The target was large ribosomal subunit protein bL25 from Candidatus Kryptonia, possibly a single domain of it: MTEIVLNAEIRKTGKSASNRLRMMGKVPGIYYAPGDEPLPIAVKESELKNLIYTTEAHIVKLKLGDGKEFKCVLKEVEFDPVTDKPIHFDLYGLKAGAKITLEVPIVLVGKAPGVEKGGIIEHLLHTVEVECLSDAIPEHIEVDISNLDIGDSIHVRDLNVPGVKILENELAVVVAVVPPRGIELEAEAEAKPAEEAQPSAPSKPESE

The starting design was a 68-residue, three-helix minibinder: DRERINIIMRLLRKLQREMAKPEYDDREVRRLLRHIERLLNEAKDDSEEMRSFRHNYRRLLREYRRQQ

The predicted pose of the binder on its target:
């Protein structure tokens, strides 16, 4: 697994101090781990972007100015609803032999026969929450769609990831291939229902 | 644009988790919906990923409205 280095400084907490950091191009965050006191930190926004805007799960090597280093994962990011800039983040420390939960991206591999026939891929889950040992964190989960024809789907229960426990509803649809037609207008009334109740349940006015 | 896609993905996931709570924060849900909608409207590309995000957004929006 590729590690990303993140250089951080200890920060003052509080709204005023945090806003001052953001004006200086830094993003406040917090590091926490089982058995440790939470550690308020700040990083340069440019360094944080290298961690946020990736398509893979990464182990973070958090470096403090005093020479301390921690292995962790990114747990949460908050974004400003107007500027879309990161305004806060959480890092969770990895402890040897401990289990951790995190979101792992799903990557579709192969070509679906249904798409070659004009079907449309609906990628309903882009990430899944998993539980694994800190030494067994997958960078992503590959889902082979080579056997998906129009009307076929892959559910969470169909995923087989060694060493990982998937913490999603087993009946949730990961990906489906649906018939070609009115992508936006028809998707809600959809020819292939999910295992869950359809979004166009009887009480919705969509039946007009 | 990779940044926009990543933000949309994270916001959609956050919205899904919030709406799955027995008593979710309605103010937070509305804030997430508006943020995602703006990002989707600003996106000019018609990639498979963006179409998927628009479909997911519409499903969550309809579910939210049905519960109102």
């Amino acid at each position: 697994m590729t590690e990303i280095v993140l250089n951080a400084e200890i920060r003052k907490t509080g709204k005023s101090a945090s806003n001052r950091l953001r004006m200086m191009g830094k993003v406040p965050g917090i590091y926490y781990a089982p058995g440790d006191e939470p550690l308020p930190i700040a990083v340069k926004e440019s360094e944080l972007k290298n961690l946020i805007y990736t398509t893979e799960a990464h182990i973070v090597k958090l470096k403090l100015g005093d020479g301390k280093e921690f292995k962790c994962v990114l747990k949460e990011v908050e974004f400003d609803p107007v500027t879309d800039k990161p305004i806060h983040f959480d890092l969770y420390g990895l402890k040897a032999g401990a289990k951790i939960t995190l979101e792992v991206p799903i990557v579709l591999v192969g070509k679906a026969p249904g798409v070659e026939k004009g079907g449309i891929i609906e990628h309903l889950l882009h990430t899944v929450e998993v539980e694994c040992l800190s030494d067994a964190i997958p960078e992503h989960i590959e889902v082979d769609i080579s056997n998906l024809d129009i009307g076929d789907s892959i559910h969470v229960r169909d995923l087989n990831v060694p060493g990982v426990k998937i913490l999603e509803n087993e009946l949730a649809v990961v990906v489906a291939v649906v018939p070609p037609r009115g992508i936006e207008l028809e998707a809600e009334a959809e020819a292939k229902p999910a295992e869950e109740a359809q979004p166009s349940a009887p009480s919705k006015p969509e039946s007009e | 644009d990779r940044e926009r896609i990543n933000i949309i993905m994270r916001l959609l996931r956050k919205l899904q988790r919030e709406m799955a709570k027995p008593e979710y924060d309605d103010r937070e849900v509305r804030r997430l919906l508006r943020h995602i909608e703006r990002l989707l409207n600003e996106a000019k590309d018609d990639s498979e990923e963006m179409r998927s995000f628009r479909h997911n957004y519409r499903r969550l929006l309809r579910e939210y409205r049905r519960q109102q």

The site spanned the target's Ile52 to Thr55, Glu76 to Asp84, Glu103, Glu122 to Glu129, and Glu168, mixing exposed rings with acidic side chains. Every structure and outcome here reflects a prediction model's view of the interface, not a laboratory measurement. Each design was compared with its parent, the best design up to that point. Edited residues are always the binder's, and their contact partners the target's.

## Design 1

Arginine 13 was changed to isoleucine and phenylalanine 53 to leucine. Arg13 had formed salt bridges with target Glu103 and Glu168, and Phe53 had rested against His126. The design was expected to be a much weaker binder, and no reliable pose emerged. Losing the charge, the ring or both could explain this.

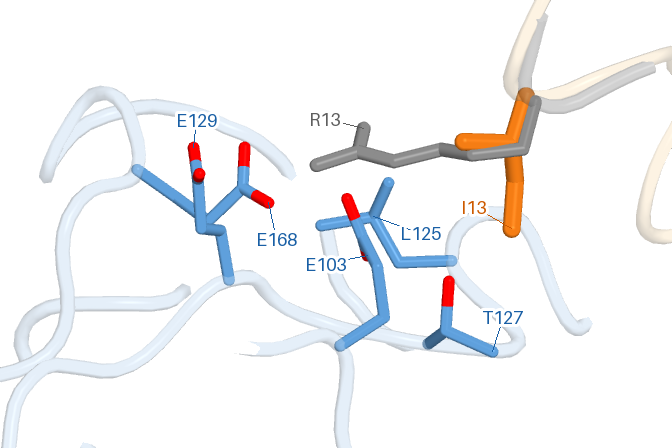
Arginine 13 to isoleucine, overlaid on the parent's pose near Glu103 and Glu168, with the old side chain gray, the new one orange and target residues blue. Here and below, any dashes link polar atoms that lie close in one sampled model; the text goes by what most predictions agree on, which may be fewer bonds.

## Design 2

The edits were arginine 10 to glutamate and arginine 13 to histidine. Arg10 had hydrogen-bonded to the target's Ile52 backbone and lain against Phe79, while Arg13 paired with its glutamates. A much weaker binder was predicted, with no trustworthy placement. Glutamate cannot donate that hydrogen bond, and mostly neutral histidine probably serves an acidic patch poorly.

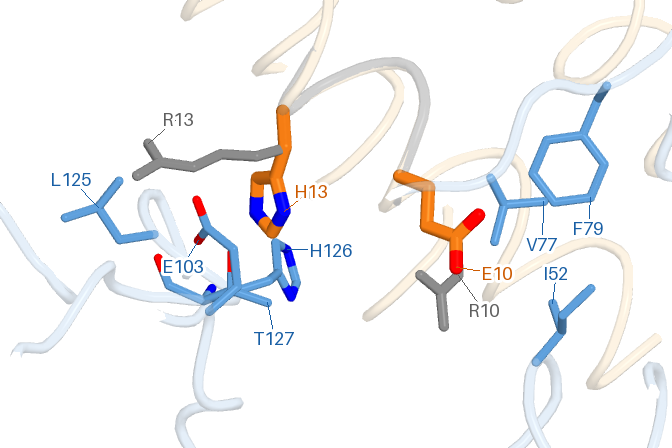
Arginine 10 to glutamate and arginine 13 to histidine, overlaid on the parent's pose near Ile52, Phe79 and Glu103.

## Design 3

This design changed glutamate 3 to aspartate and glutamate 48 to arginine. Glu3 had leaned on target Tyr53, and Glu48 had grazed Ile121. It was expected to be a weaker binder. Asp3 still met Tyr53 and Arg48 brushed Val115, but binder Asn6 lost its hydrogen bond to the Ile52 backbone, perhaps through a small adjustment of helix 1.

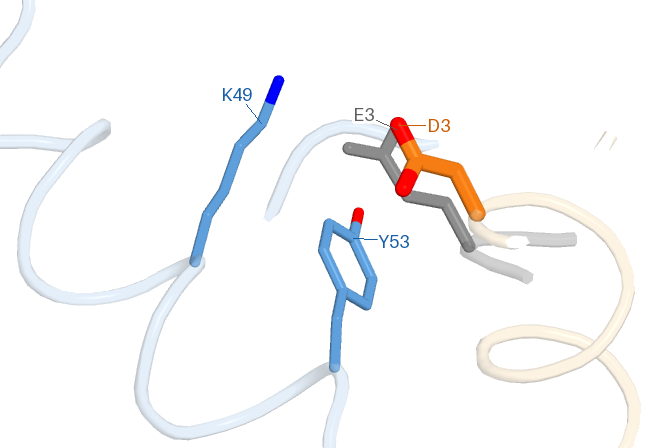
Glutamate 3 to aspartate, beside target Lys49 and Tyr53.

## Design 4

Arginine 17, salt-bridged to target Glu76 and Glu103, was changed to lysine, and histidine 55, which skimmed Glu122 and Glu184, to arginine. The pair was expected to give a stronger binder and became the parent. Lys17 paired with Glu103 and Glu129, while Arg55 lay against Glu122 and formed a salt bridge. That added pairing plausibly helped, although neither edit was tested alone.

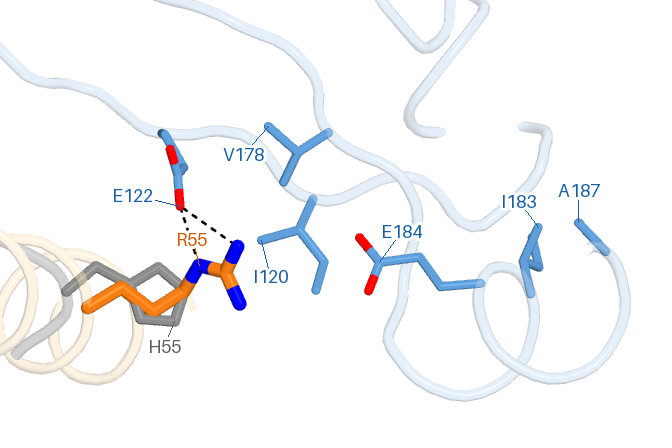
Histidine 55 to arginine, near target Ile120, Glu122 and Glu184.

## Design 5

The only edit was arginine 10 to alanine. Arg10 had bonded to the target's Ile52 backbone and pressed against Ile52 and Phe79. The prediction was for a much weaker binder. Ala10 scarcely reached Phe79, and a new hydrogen bond from binder Asn56 to the Leu124 backbone did not compensate. Arginine's length and polar tip probably both mattered.

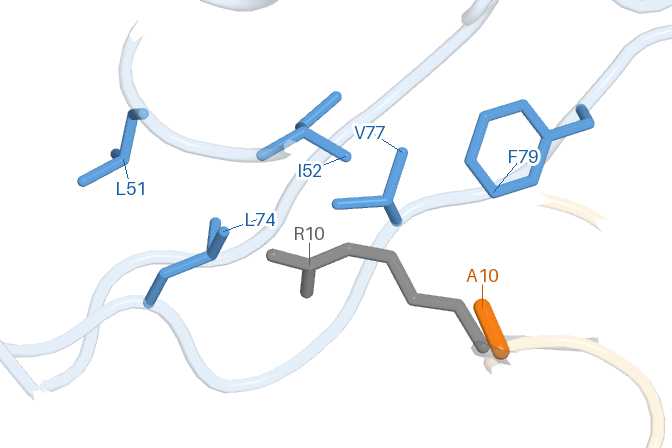
Arginine 10 to alanine, near target Ile52, Val77 and Phe79.

## Design 6

Arginine 38 to glycine removed a helix 2 side chain that had hydrogen-bonded to the backbone of target Pro81 and Val82 and paired with Asp84. This was expected to be a much weaker binder, and its pose was uncertain. The loop probably lost an anchor, though glycine may also have loosened the helix.

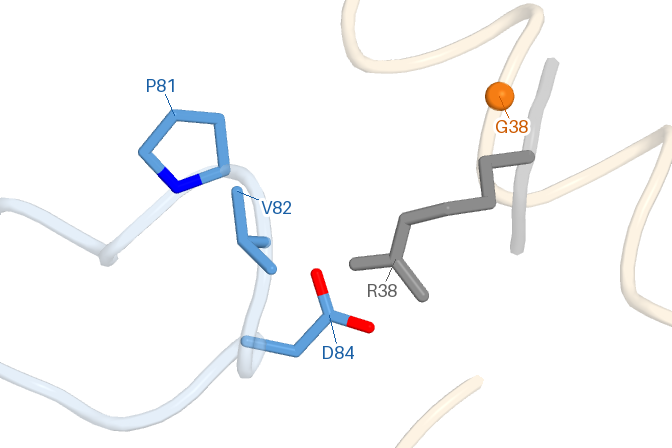
Arginine 38 to glycine, beside target Pro81, Val82 and Asp84.

## Design 7

Lysine 14, salt-bridged to target Glu76, was changed to tyrosine, and phenylalanine 53, against His126, to glutamine. A much weaker binder was expected, and no dependable pose was found. As in design 1, the ring at position 53 was gone, but the accompanying edit again left its role unresolved.

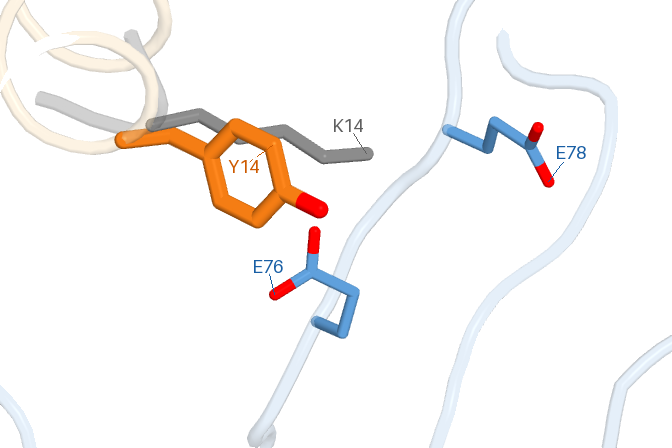
Lysine 14 to tyrosine, overlaid on the parent's pose near Glu76 and Glu78.

## Design 8

The edits were asparagine 6 to glutamine and arginine 10 to methionine. Both original residues had bonded to the target's Ile52 backbone, with Asn6 also touching Tyr53 and Arg10 touching Phe79. The result was predicted to be a weaker binder. Gln6 kept Tyr53 and bonded to the Thr54 backbone, while Met10 nestled against Val77 and Phe79. Methionine seemed to supply arginine's bulk without its hydrogen bond.

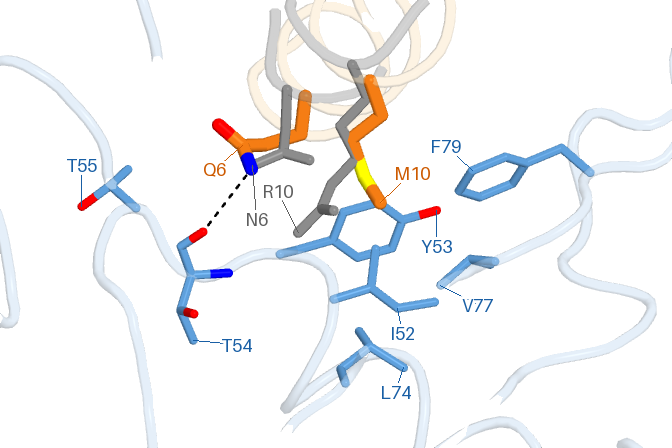
Asparagine 6 to glutamine and arginine 10 to methionine, near target Ile52, Thr54 and Phe79.

## Design 9

Arginine 2, which had no persistent target contact, was changed to phenylalanine. The design was expected to be a stronger binder and was carried forward. Phe2 made no lasting contact either, so the contacts did not explain the gain.

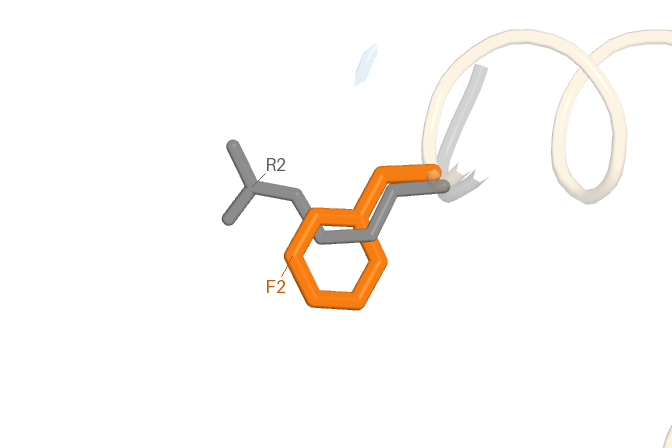
Arginine 2 to phenylalanine, with no target residue near enough to draw.

## Design 10

Isoleucine 5 to asparagine was combined with arginine 10 to methionine. Ile5 had no consistent partner, whereas Arg10 held the target's Ile52 and Phe79. A weaker binder was expected. Asn5 found no partner, and Met10 kept the packing but not the backbone bond. The binder shifted and its Asn6 lost bonds to the Ile52 and Thr54 backbone, possibly because Arg10 had helped position the helix.

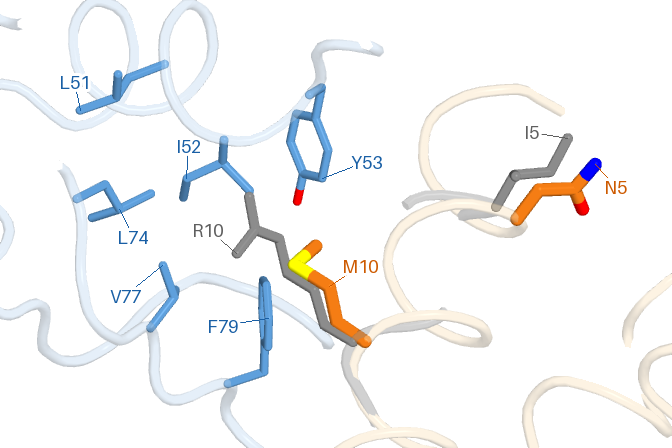
Isoleucine 5 to asparagine and arginine 10 to methionine, near target Ile52, Tyr53 and Phe79.

## Design 11

Here the edits were asparagine 6 to isoleucine and methionine 9 to isoleucine. Asn6 had touched target Tyr53 and bonded to the Ile52 and Thr54 backbone, and Met9 had contacted His126. Expected to be a stronger binder, this design replaced the parent. Ile6 lay against Tyr53 and Ile9 against His126. Nonpolar packing on these rings may have outweighed the loss of Asn6's bonds and of binder Ser52's bond to the His123 backbone.

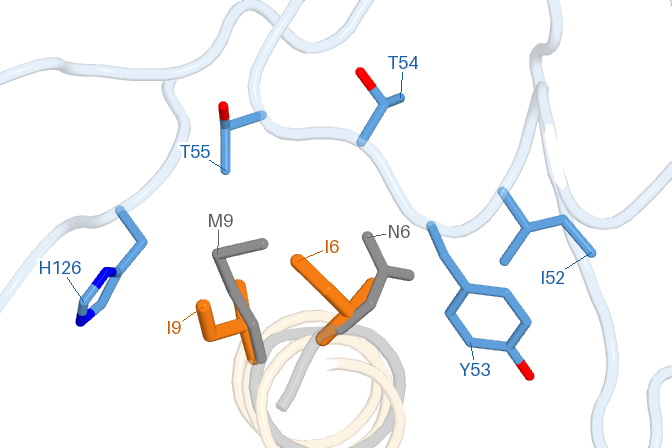
Asparagine 6 and methionine 9, each to isoleucine, near target Tyr53 and His126.

## Design 12

Isoleucine 6, against target Tyr53, was changed to phenylalanine, and lysine 14, now only brushing Glu76 and Glu78, to histidine. The combination was predicted to be a weaker binder. His14 had no stable partner. Phe6 covered Tyr53, Thr54 and Thr55, but binder Phe2, which had reached both threonines in the parent, lost them, suggesting competition for one surface. Binder Glu3 gained a salt bridge to Lys49 and Ser52 regained its bond, without offsetting the decline.

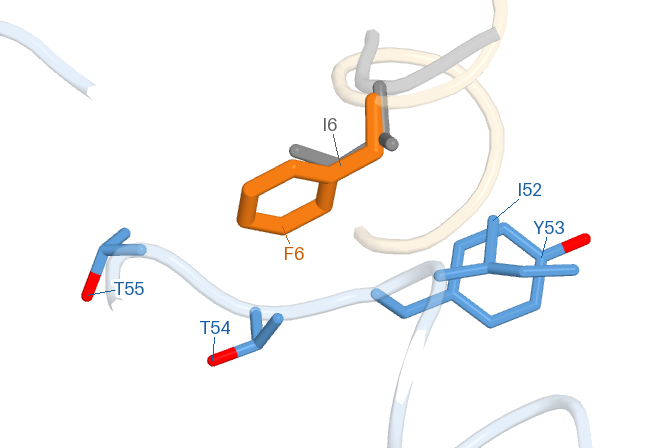
Isoleucine 6 to phenylalanine, beside target Tyr53, Thr54 and Thr55.

## Design 13

Leucine 39, in glancing contact with target Asp84, was changed to valine. The design was expected to be a comparable binder, and the parent was retained. Val39 was just as peripheral, which probably explained the tolerance.

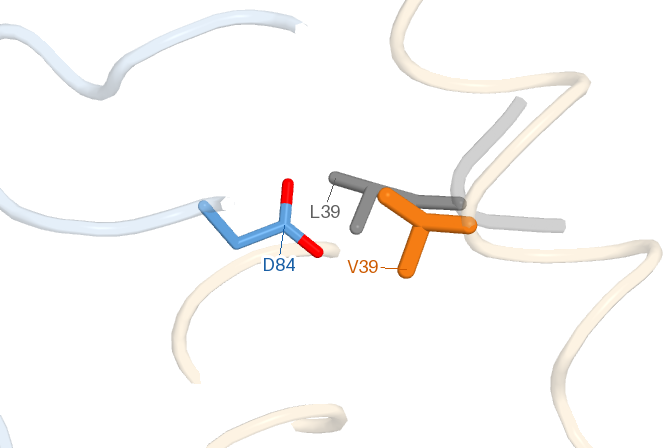
Leucine 39 to valine, near target Asp84.

## Design 14

Arginine 10 to lysine accompanied leucine 11 to methionine. Arg10 had engaged the target's Ile52 backbone and Phe79, which Leu11 only grazed. The prediction indicated a weaker binder. Met11 remained marginal, and Lys10 kept Phe79 but lacked the backbone bond, suggesting that positive charge could not replace arginine's reach and geometry.

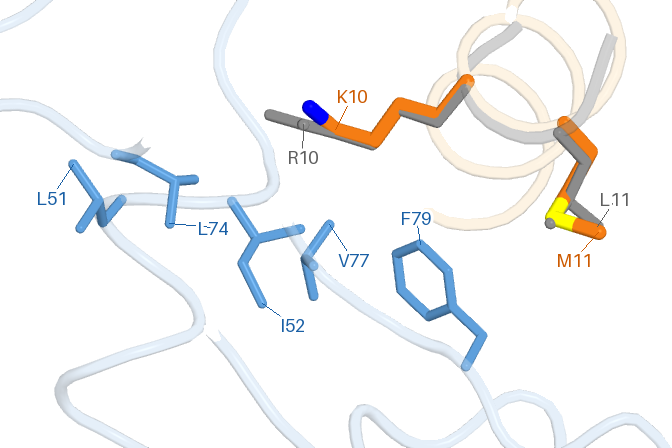
Arginine 10 to lysine and leucine 11 to methionine, near target Ile52 and Phe79.

## Design 15

The edits were arginine 13 to tryptophan and arginine 38 to glutamine. Arg13 had paired with target Glu103 and Glu168, and Arg38 had gripped Pro81, Val82 and Asp84. This was expected to be a much weaker binder, and it could not be placed reliably. Neutral side chains at both acidic patches were the likely cause.

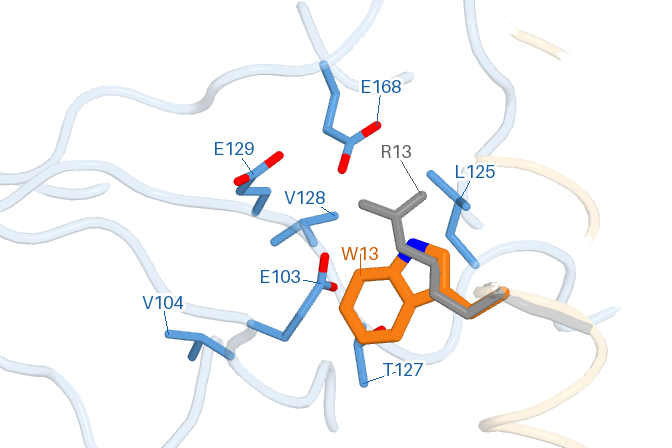
Arginine 13 to tryptophan, overlaid on the parent's pose near Glu103, Glu129 and Glu168.

## Design 16

Glutamate 3 was changed to glutamine and isoleucine 7 to tyrosine. Both had rested on target Tyr53, and Ile7 also on Phe79. A much weaker binder was predicted. Gln3 stayed on Tyr53, but Tyr7 left it, contacting Phe79 and hydrogen-bonding to Asp84. The pose moved, with binder Arg10 gaining packing on Ile52 and Arg38 losing its Val82 backbone bond. Tyrosine may have been too large for this space.

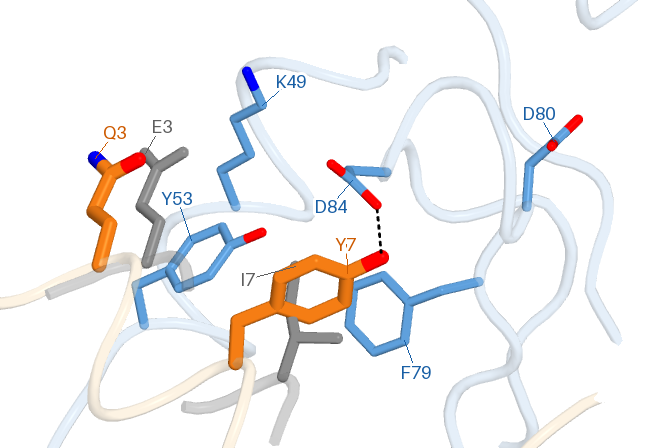
Glutamate 3 to glutamine and isoleucine 7 to tyrosine, near target Tyr53, Phe79 and Asp84.

## What the predictions favored

Design 11 was the best overall, expected to be a much stronger binder than the start, with a confidently modelled interface. It carried Phe2, Ile6, Ile9, Lys17 and Arg55: DFERIIIIIRLLRKLQKEMAKPEYDDREVRRLLRHIERLLNEAKDDSEEMRSFRRNYRRLLREYRRQQ

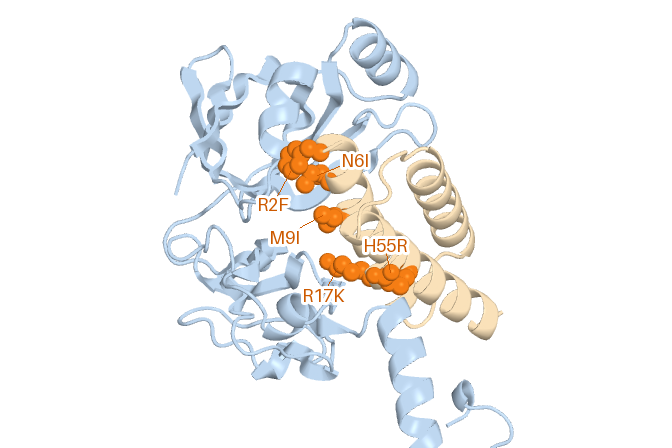
The final complex, with the target pale blue, the binder pale orange and the changed side chains as orange spheres.

The predictions favored arginine at binder position 10, bonding to the target's Ile52 backbone beside Phe79, and at 38, holding Pro81, Val82 and Asp84. Single edits supported both. They also favored positive side chains facing target glutamates: Arg13 at Glu103 and Glu168, Lys17 at Glu103 and Glu129, and Arg55 at Glu122, although these were only edited alongside other positions.

The preferred packing placed binder Phe2, Glu3, Ile6 and Ile7 around target Tyr53, binder Ile7 and His35 on Phe79, and binder Ile9 and Phe53 on His126. The changes to avoid were replacing Arg10, even with lysine, removing the charge at 13 or 38, and, less certainly, losing the ring at 53 or putting bulky aromatics at 6 or 7.